The starting design is an antibody Fv that sits against a mostly helical patch of IP08861p, a protein from flies of the melanogaster group.

Target sequence: MSMEIRIKCREMLATALKSGNMPPGCGDPDDMAAKLEDAIYGDLNGCKVKYKNRIRSRLANLRDPKNPELRQKFLLGQITPEELSKMTPEEMASDDMKQMRQKYVQDSINAAQMAKVQGTKTDQFKCERCDKRNCSQLHIRDGDEPIITFVICDECGNRWKS

Starting design: VH: QVQLVQSGAEVKKPGASVKVSCKASGYIFLKTYMNWVRQAPGQGLEWMGEIMVAFGFTYYDEKFQGRVTMTRDTSISTAYMELSRLRSDDTAVYYCARDDTSTGTSLAYWGQGTTVTVSS VL: DIQMTQSPSFLSASVGDRVTITCRASQSVGDYVAWYQQKPEKAPKRLIYKASNLDSGVPSRFSGSGSGTEFTLTISSLQPEDFATYYCQQDFAFPTTFGQGTKLEIK

Every structure and every change in binding described here is computed, not measured. Binder residues carry H: or L: for the heavy or light chain, target residues have no prefix, and numbering is sequential along each chain.

Two target lysines meet acidic partners: K48 pairs with L:D91 and K52 with H:E50. H:Y33 lies against K52 and R56, while H:M52, H:F55, H:F57 and H:Y59 cover a surface that includes I5, M12 and L59. L:Y32, L:F92 and L:F94 gather around C47, K48 and V49.

What happens with L:D91→S, which puts a small, uncharged side chain in CDR-L3?

Result: The variant scores far below the starting design. The aspartate forms a salt bridge with K48 and rests against V49, whereas with serine no reliable binding arrangement emerges. A short hydroxyl is probably a poor substitute for a negative charge beside this lysine.

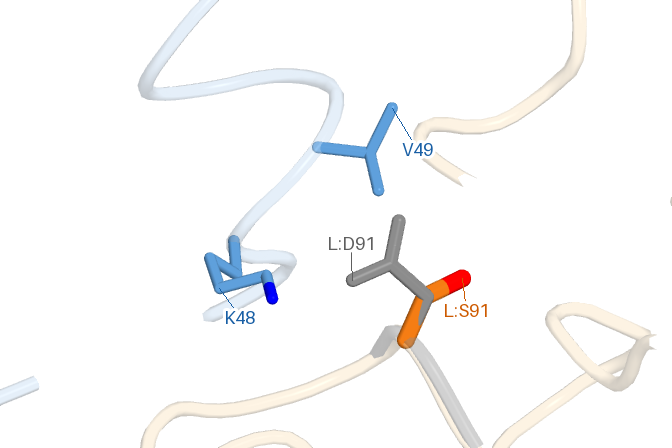
L:D91→S is overlaid on the earlier pose, with the old side chain gray, the new one orange, and target residues K48 and V49 blue. The close-ups each come from a single predicted structure, whose polar contacts are dashed; the text follows the consensus of the predictions, so the two can differ.

And if the shape is kept but the charge removed, with L:D91→N?

Result: This is predicted to be strongly deleterious. Again the antibody cannot be placed with confidence. Asparagine is about the size of aspartate and can hydrogen-bond, so the likely missing ingredient is the charge that pairs with K48.

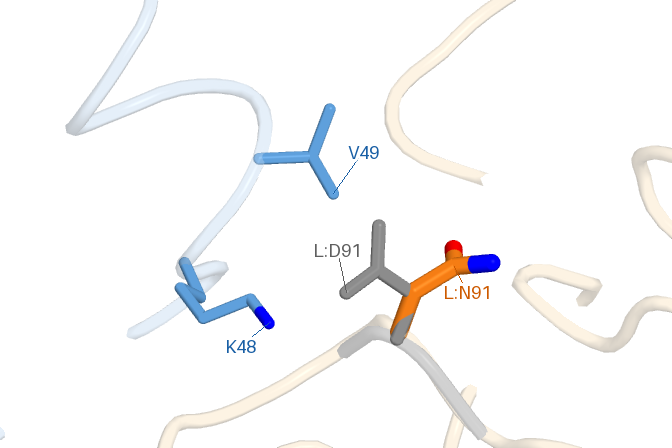
L:D91→N is shown on the earlier pose beside target K48 and V49.

What does a larger aromatic ring do in the same loop, with L:F94→W?

Result: The mutation is expected to enhance affinity, and it is carried forward. Phenylalanine touches M1, I5 and K48; tryptophan touches M1, K48, Y51 and K52. The broader indole seems to reach across to both lysines, which may outweigh the contact that H:F55 loses with M12.

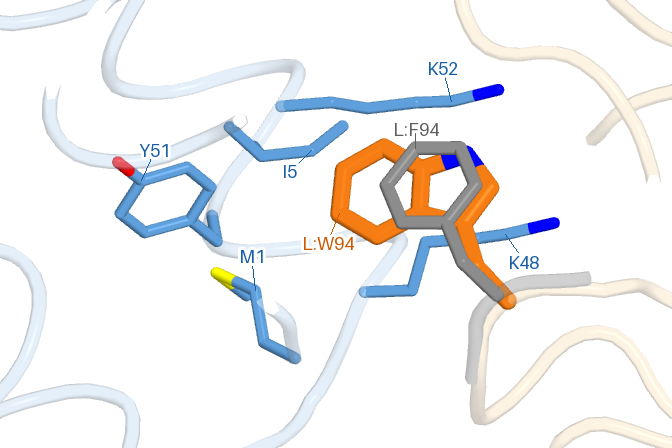
L:F94→W appears among target M1, I5, K48, Y51 and K52.

How does an aliphatic side chain fare in CDR-L1, with L:Y32→L?

Result: It is predicted to be neutral relative to the best design so far, and tyrosine stays. Tyrosine lies against C47, V49 and K50, while leucine only grazes C47. A hydrogen bond from the H:G104 backbone to N53 also disappears. The contacts do not explain why these losses cost so little.

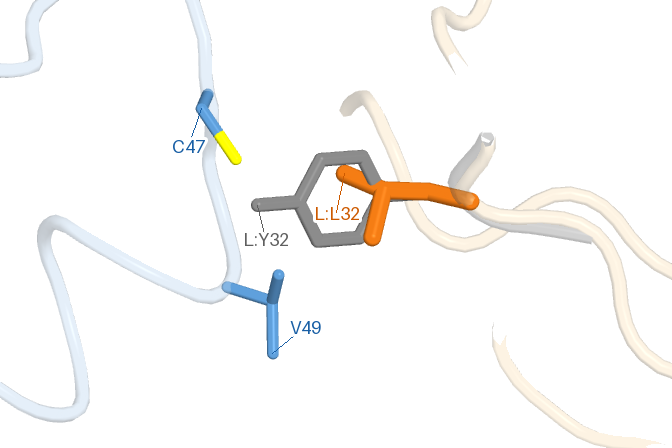
L:Y32→L is drawn near target C47 and V49, with the old binder overlaid on the new pose.

What comes of adding a hydroxyl in CDR-L3, with L:F92→Y?

Result: The variant scores level with the best design so far and is not kept. Both residues contact C47 and make a main-chain hydrogen bond with the K48 backbone. Tyrosine gives up contact with G46 and gains a hydrogen bond to the N45 backbone. That bond may do no more than repay the cost of stripping water from the hydroxyl.

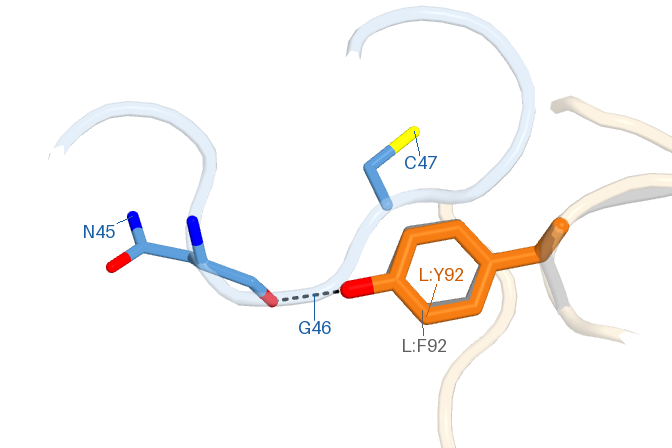
L:F92→Y is shown with target N45, G46 and C47, the old binder superimposed on the new pose.

Suppose a ring in CDR-H2 gives way to a positive charge: what does H:F57→R do?

Result: The calculation strongly disfavors it. Phenylalanine nestles against I5, K8 and M12 on one face of a helix, and the arginine variant finds no dependable placement. A charged group plausibly fits badly between two hydrophobic residues and a lysine of like charge.

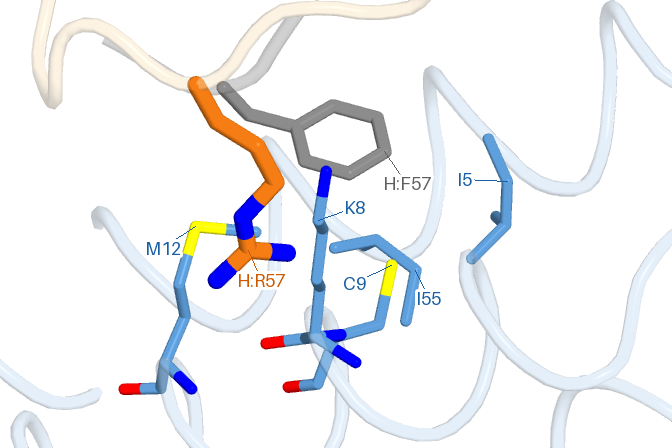
H:F57→R is set on the earlier pose with target I5, K8, C9, M12 and I55.

What if the CDR-H1 tyrosine becomes small and branched, with H:Y33→V?

Result: This variant is far inferior by the score. Tyrosine lies along K52 and R56 and hydrogen-bonds to the K52 backbone; valine retains only the packing against K52. Elsewhere, H:M52 trades L59 for K52, H:F55 regains M12, and H:G104 loses its backbone bond to N53. Valine appears too short to fill the space, and these adjustments do not compensate.

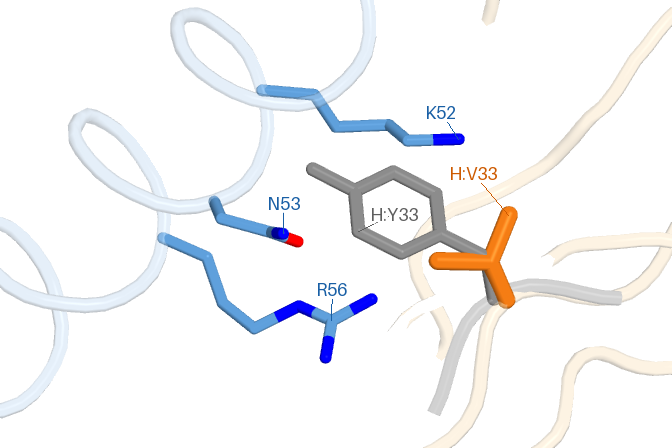
H:Y33→V is seen beside target K52, N53 and R56.

What follows from removing a charge in CDR-H3, with H:D99→N?

Result: The mutation is expected to reduce affinity sharply. The aspartate has no consistent contact with the target, yet with asparagine the model cannot settle on a convincing complex. Direct contacts do not explain this. The charge might complement nearby K52 and R56, or help hold the loop in shape.

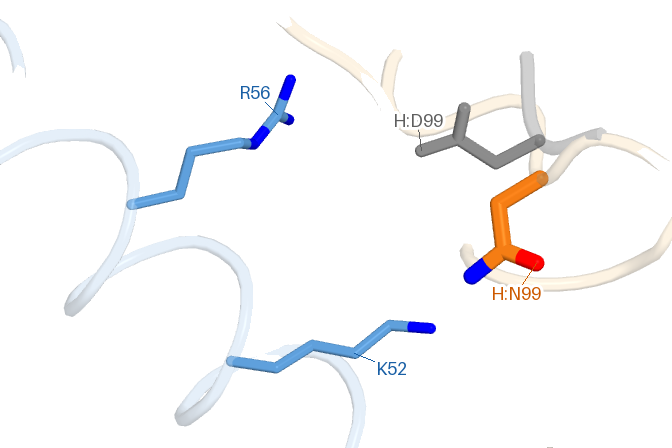
H:D99→N is overlaid on the earlier pose near target K52 and R56.

Back in CDR-L3, how does bulk compare with charge, as in L:D91→W?

Result: The variant scores far below the best design so far. Tryptophan cannot reproduce the salt bridge with K48, and no trustworthy pose is found. Crowding may contribute, but all three replacements at this position share the loss of the carboxylate.

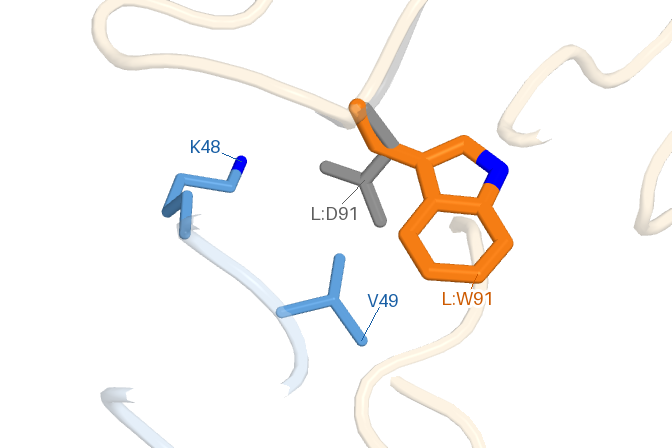
L:D91→W is placed on the earlier pose next to target K48 and V49.

What if the CDR-L1 tyrosine loses only its hydroxyl, with L:Y32→F?

Result: This is predicted to be highly deleterious. The ring still meets V49 and K50 but exchanges C47 for K48, the antibody shifts on the target, and H:Y33 loses its hydrogen bond to the K52 backbone. Leucine also lacks a hydroxyl and is tolerated, so the altered pose is a likelier cause than the missing group itself. Why the pose moves is unclear.

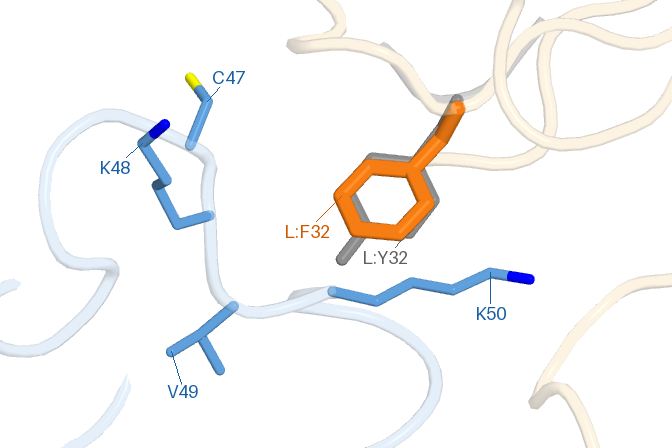
L:Y32→F is drawn with target C47, K48, V49 and K50, the old binder laid over the new pose.

How does a long, basic side chain fare in CDR-H1, with H:Y33→R?

Result: It is heavily disfavored by the calculation. Where tyrosine rests on K52 and R56, arginine yields no well-defined complex. Repulsion from those two positive residues is a reasonable inference.

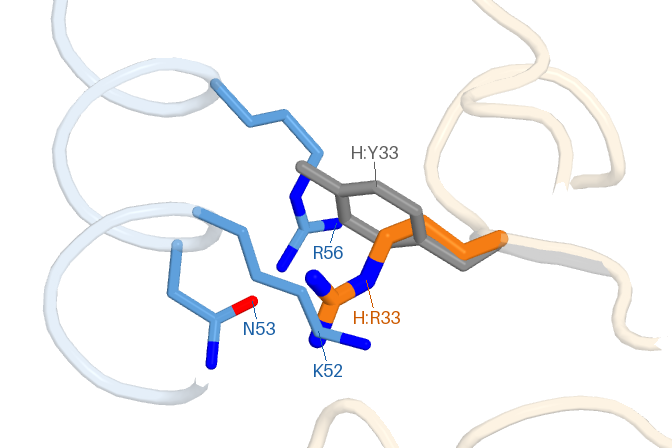
H:Y33→R is shown on the earlier pose with target K52, N53 and R56.

And a polar but uncharged side chain there, with H:Y33→Q?

Result: The variant scores below the best design so far, though by less than valine or arginine. Glutamine touches K52 and hydrogen-bonds to it, but does not pack against R56. The H:M52 contact with L59 and the H:G104 backbone bond to N53 are lost too. A hydrogen bond apparently cannot replace the broad face of a ring.

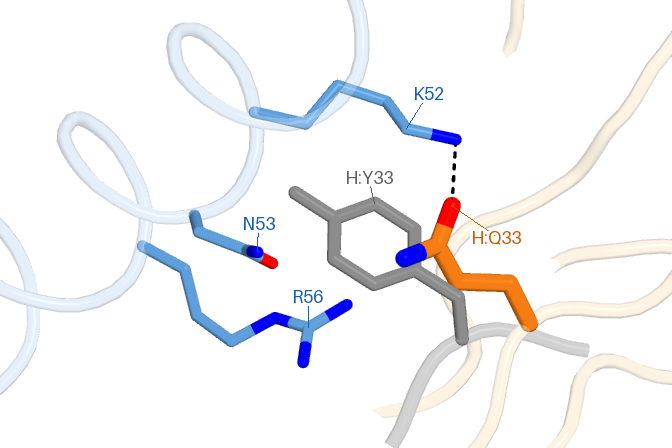
H:Y33→Q appears alongside target K52, N53 and R56.

What does an extra hydroxyl do in CDR-H2, with H:F57→Y?

Result: It is expected to reduce affinity greatly. The ring keeps K8 and M12 but loses I5, and a new salt bridge between H:D99 and R56 does not make up the difference. Together with the arginine variant, this suggests a site that prefers a wholly nonpolar side chain.

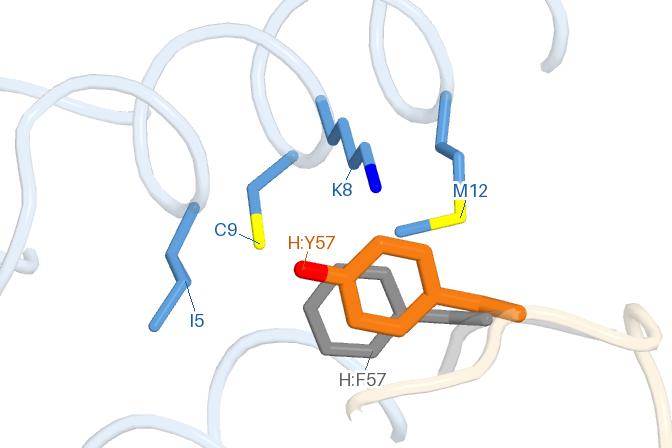
H:F57→Y is seen against target I5, K8, C9 and M12.

What about the reverse exchange in CDR-H1, H:Y33→F?

Result: This variant is superior by the score and becomes the best design so far. Phenylalanine preserves the packing against K52 and R56 while giving up the hydrogen bond to the K52 backbone. Across the variants here, the uncharged ring seems to be what counts, and the hydroxyl may cost more to bury than its bond returns.

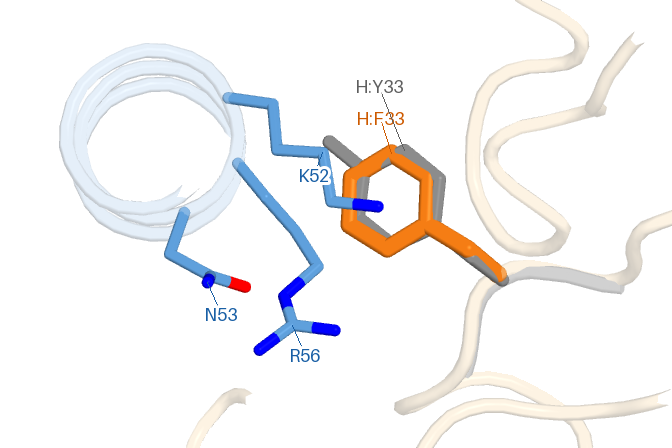
H:Y33→F is drawn with target K52, N53 and R56.

What happens when a CDR-H3 glycine acquires an acidic side chain, with H:G104→E?

Result: The mutation is predicted to be beneficial, and it is kept. In the preceding design, glycine only brushes V49 and N53. Glutamate settles against N53, and H:D99 gains a salt bridge with K52. The glutamate forms no salt bridge itself, so the benefit may come from added packing, a repositioned loop, or general attraction to this basic surface.

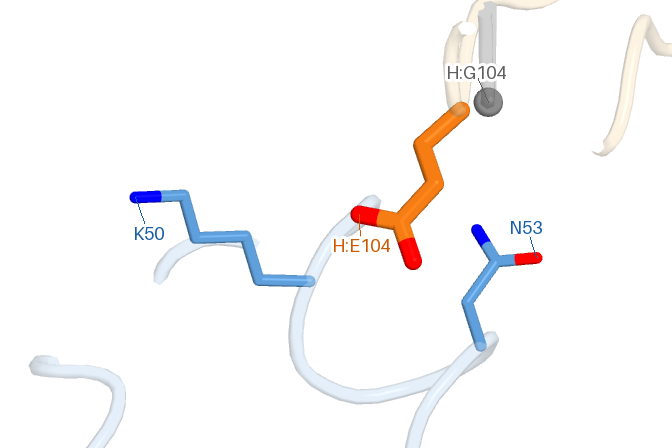
H:G104→E is shown near target K50 and N53.

The best design overall combines L:F94→W, H:Y33→F and H:G104→E. It scores far above the starting design, and its interface is predicted with confidence.

Final design: VH: QVQLVQSGAEVKKPGASVKVSCKASGYIFLKTFMNWVRQAPGQGLEWMGEIMVAFGFTYYDEKFQGRVTMTRDTSISTAYMELSRLRSDDTAVYYCARDDTSTETSLAYWGQGTTVTVSS VL: DIQMTQSPSFLSASVGDRVTITCRASQSVGDYVAWYQQKPEKAPKRLIYKASNLDSGVPSRFSGSGSGTEFTLTISSLQPEDFATYYCQQDFAWPTTFGQGTKLEIK

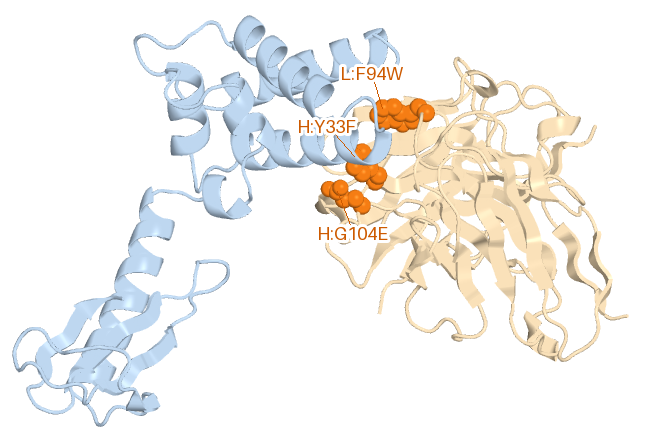
The whole final complex shows the target in pale blue and the binder in pale orange, with side chains that differ from the start as orange spheres.

What, then, does this target want from a binder? The predictions favor acidic side chains facing its lysines: L:D91 at K48, and H:D99 at K52 alongside H:E50, which no variant tests. They also favor glutamate at H:104 against N53. Around these charges they favor aromatic surfaces, with tryptophan at L:94 spanning M1, I5, K48, Y51 and K52, phenylalanine at H:33 across K52 and R56, and phenylalanine at H:57 on I5, K8 and M12.

There is some latitude at L:92, which accepts phenylalanine or tyrosine, and at L:32, which accepts tyrosine or leucine but not phenylalanine. The predictions argue against neutralizing L:D91 or H:D99, placing arginine at H:33 or H:57, replacing the H:33 ring with a smaller side chain, or adding a hydroxyl at H:57.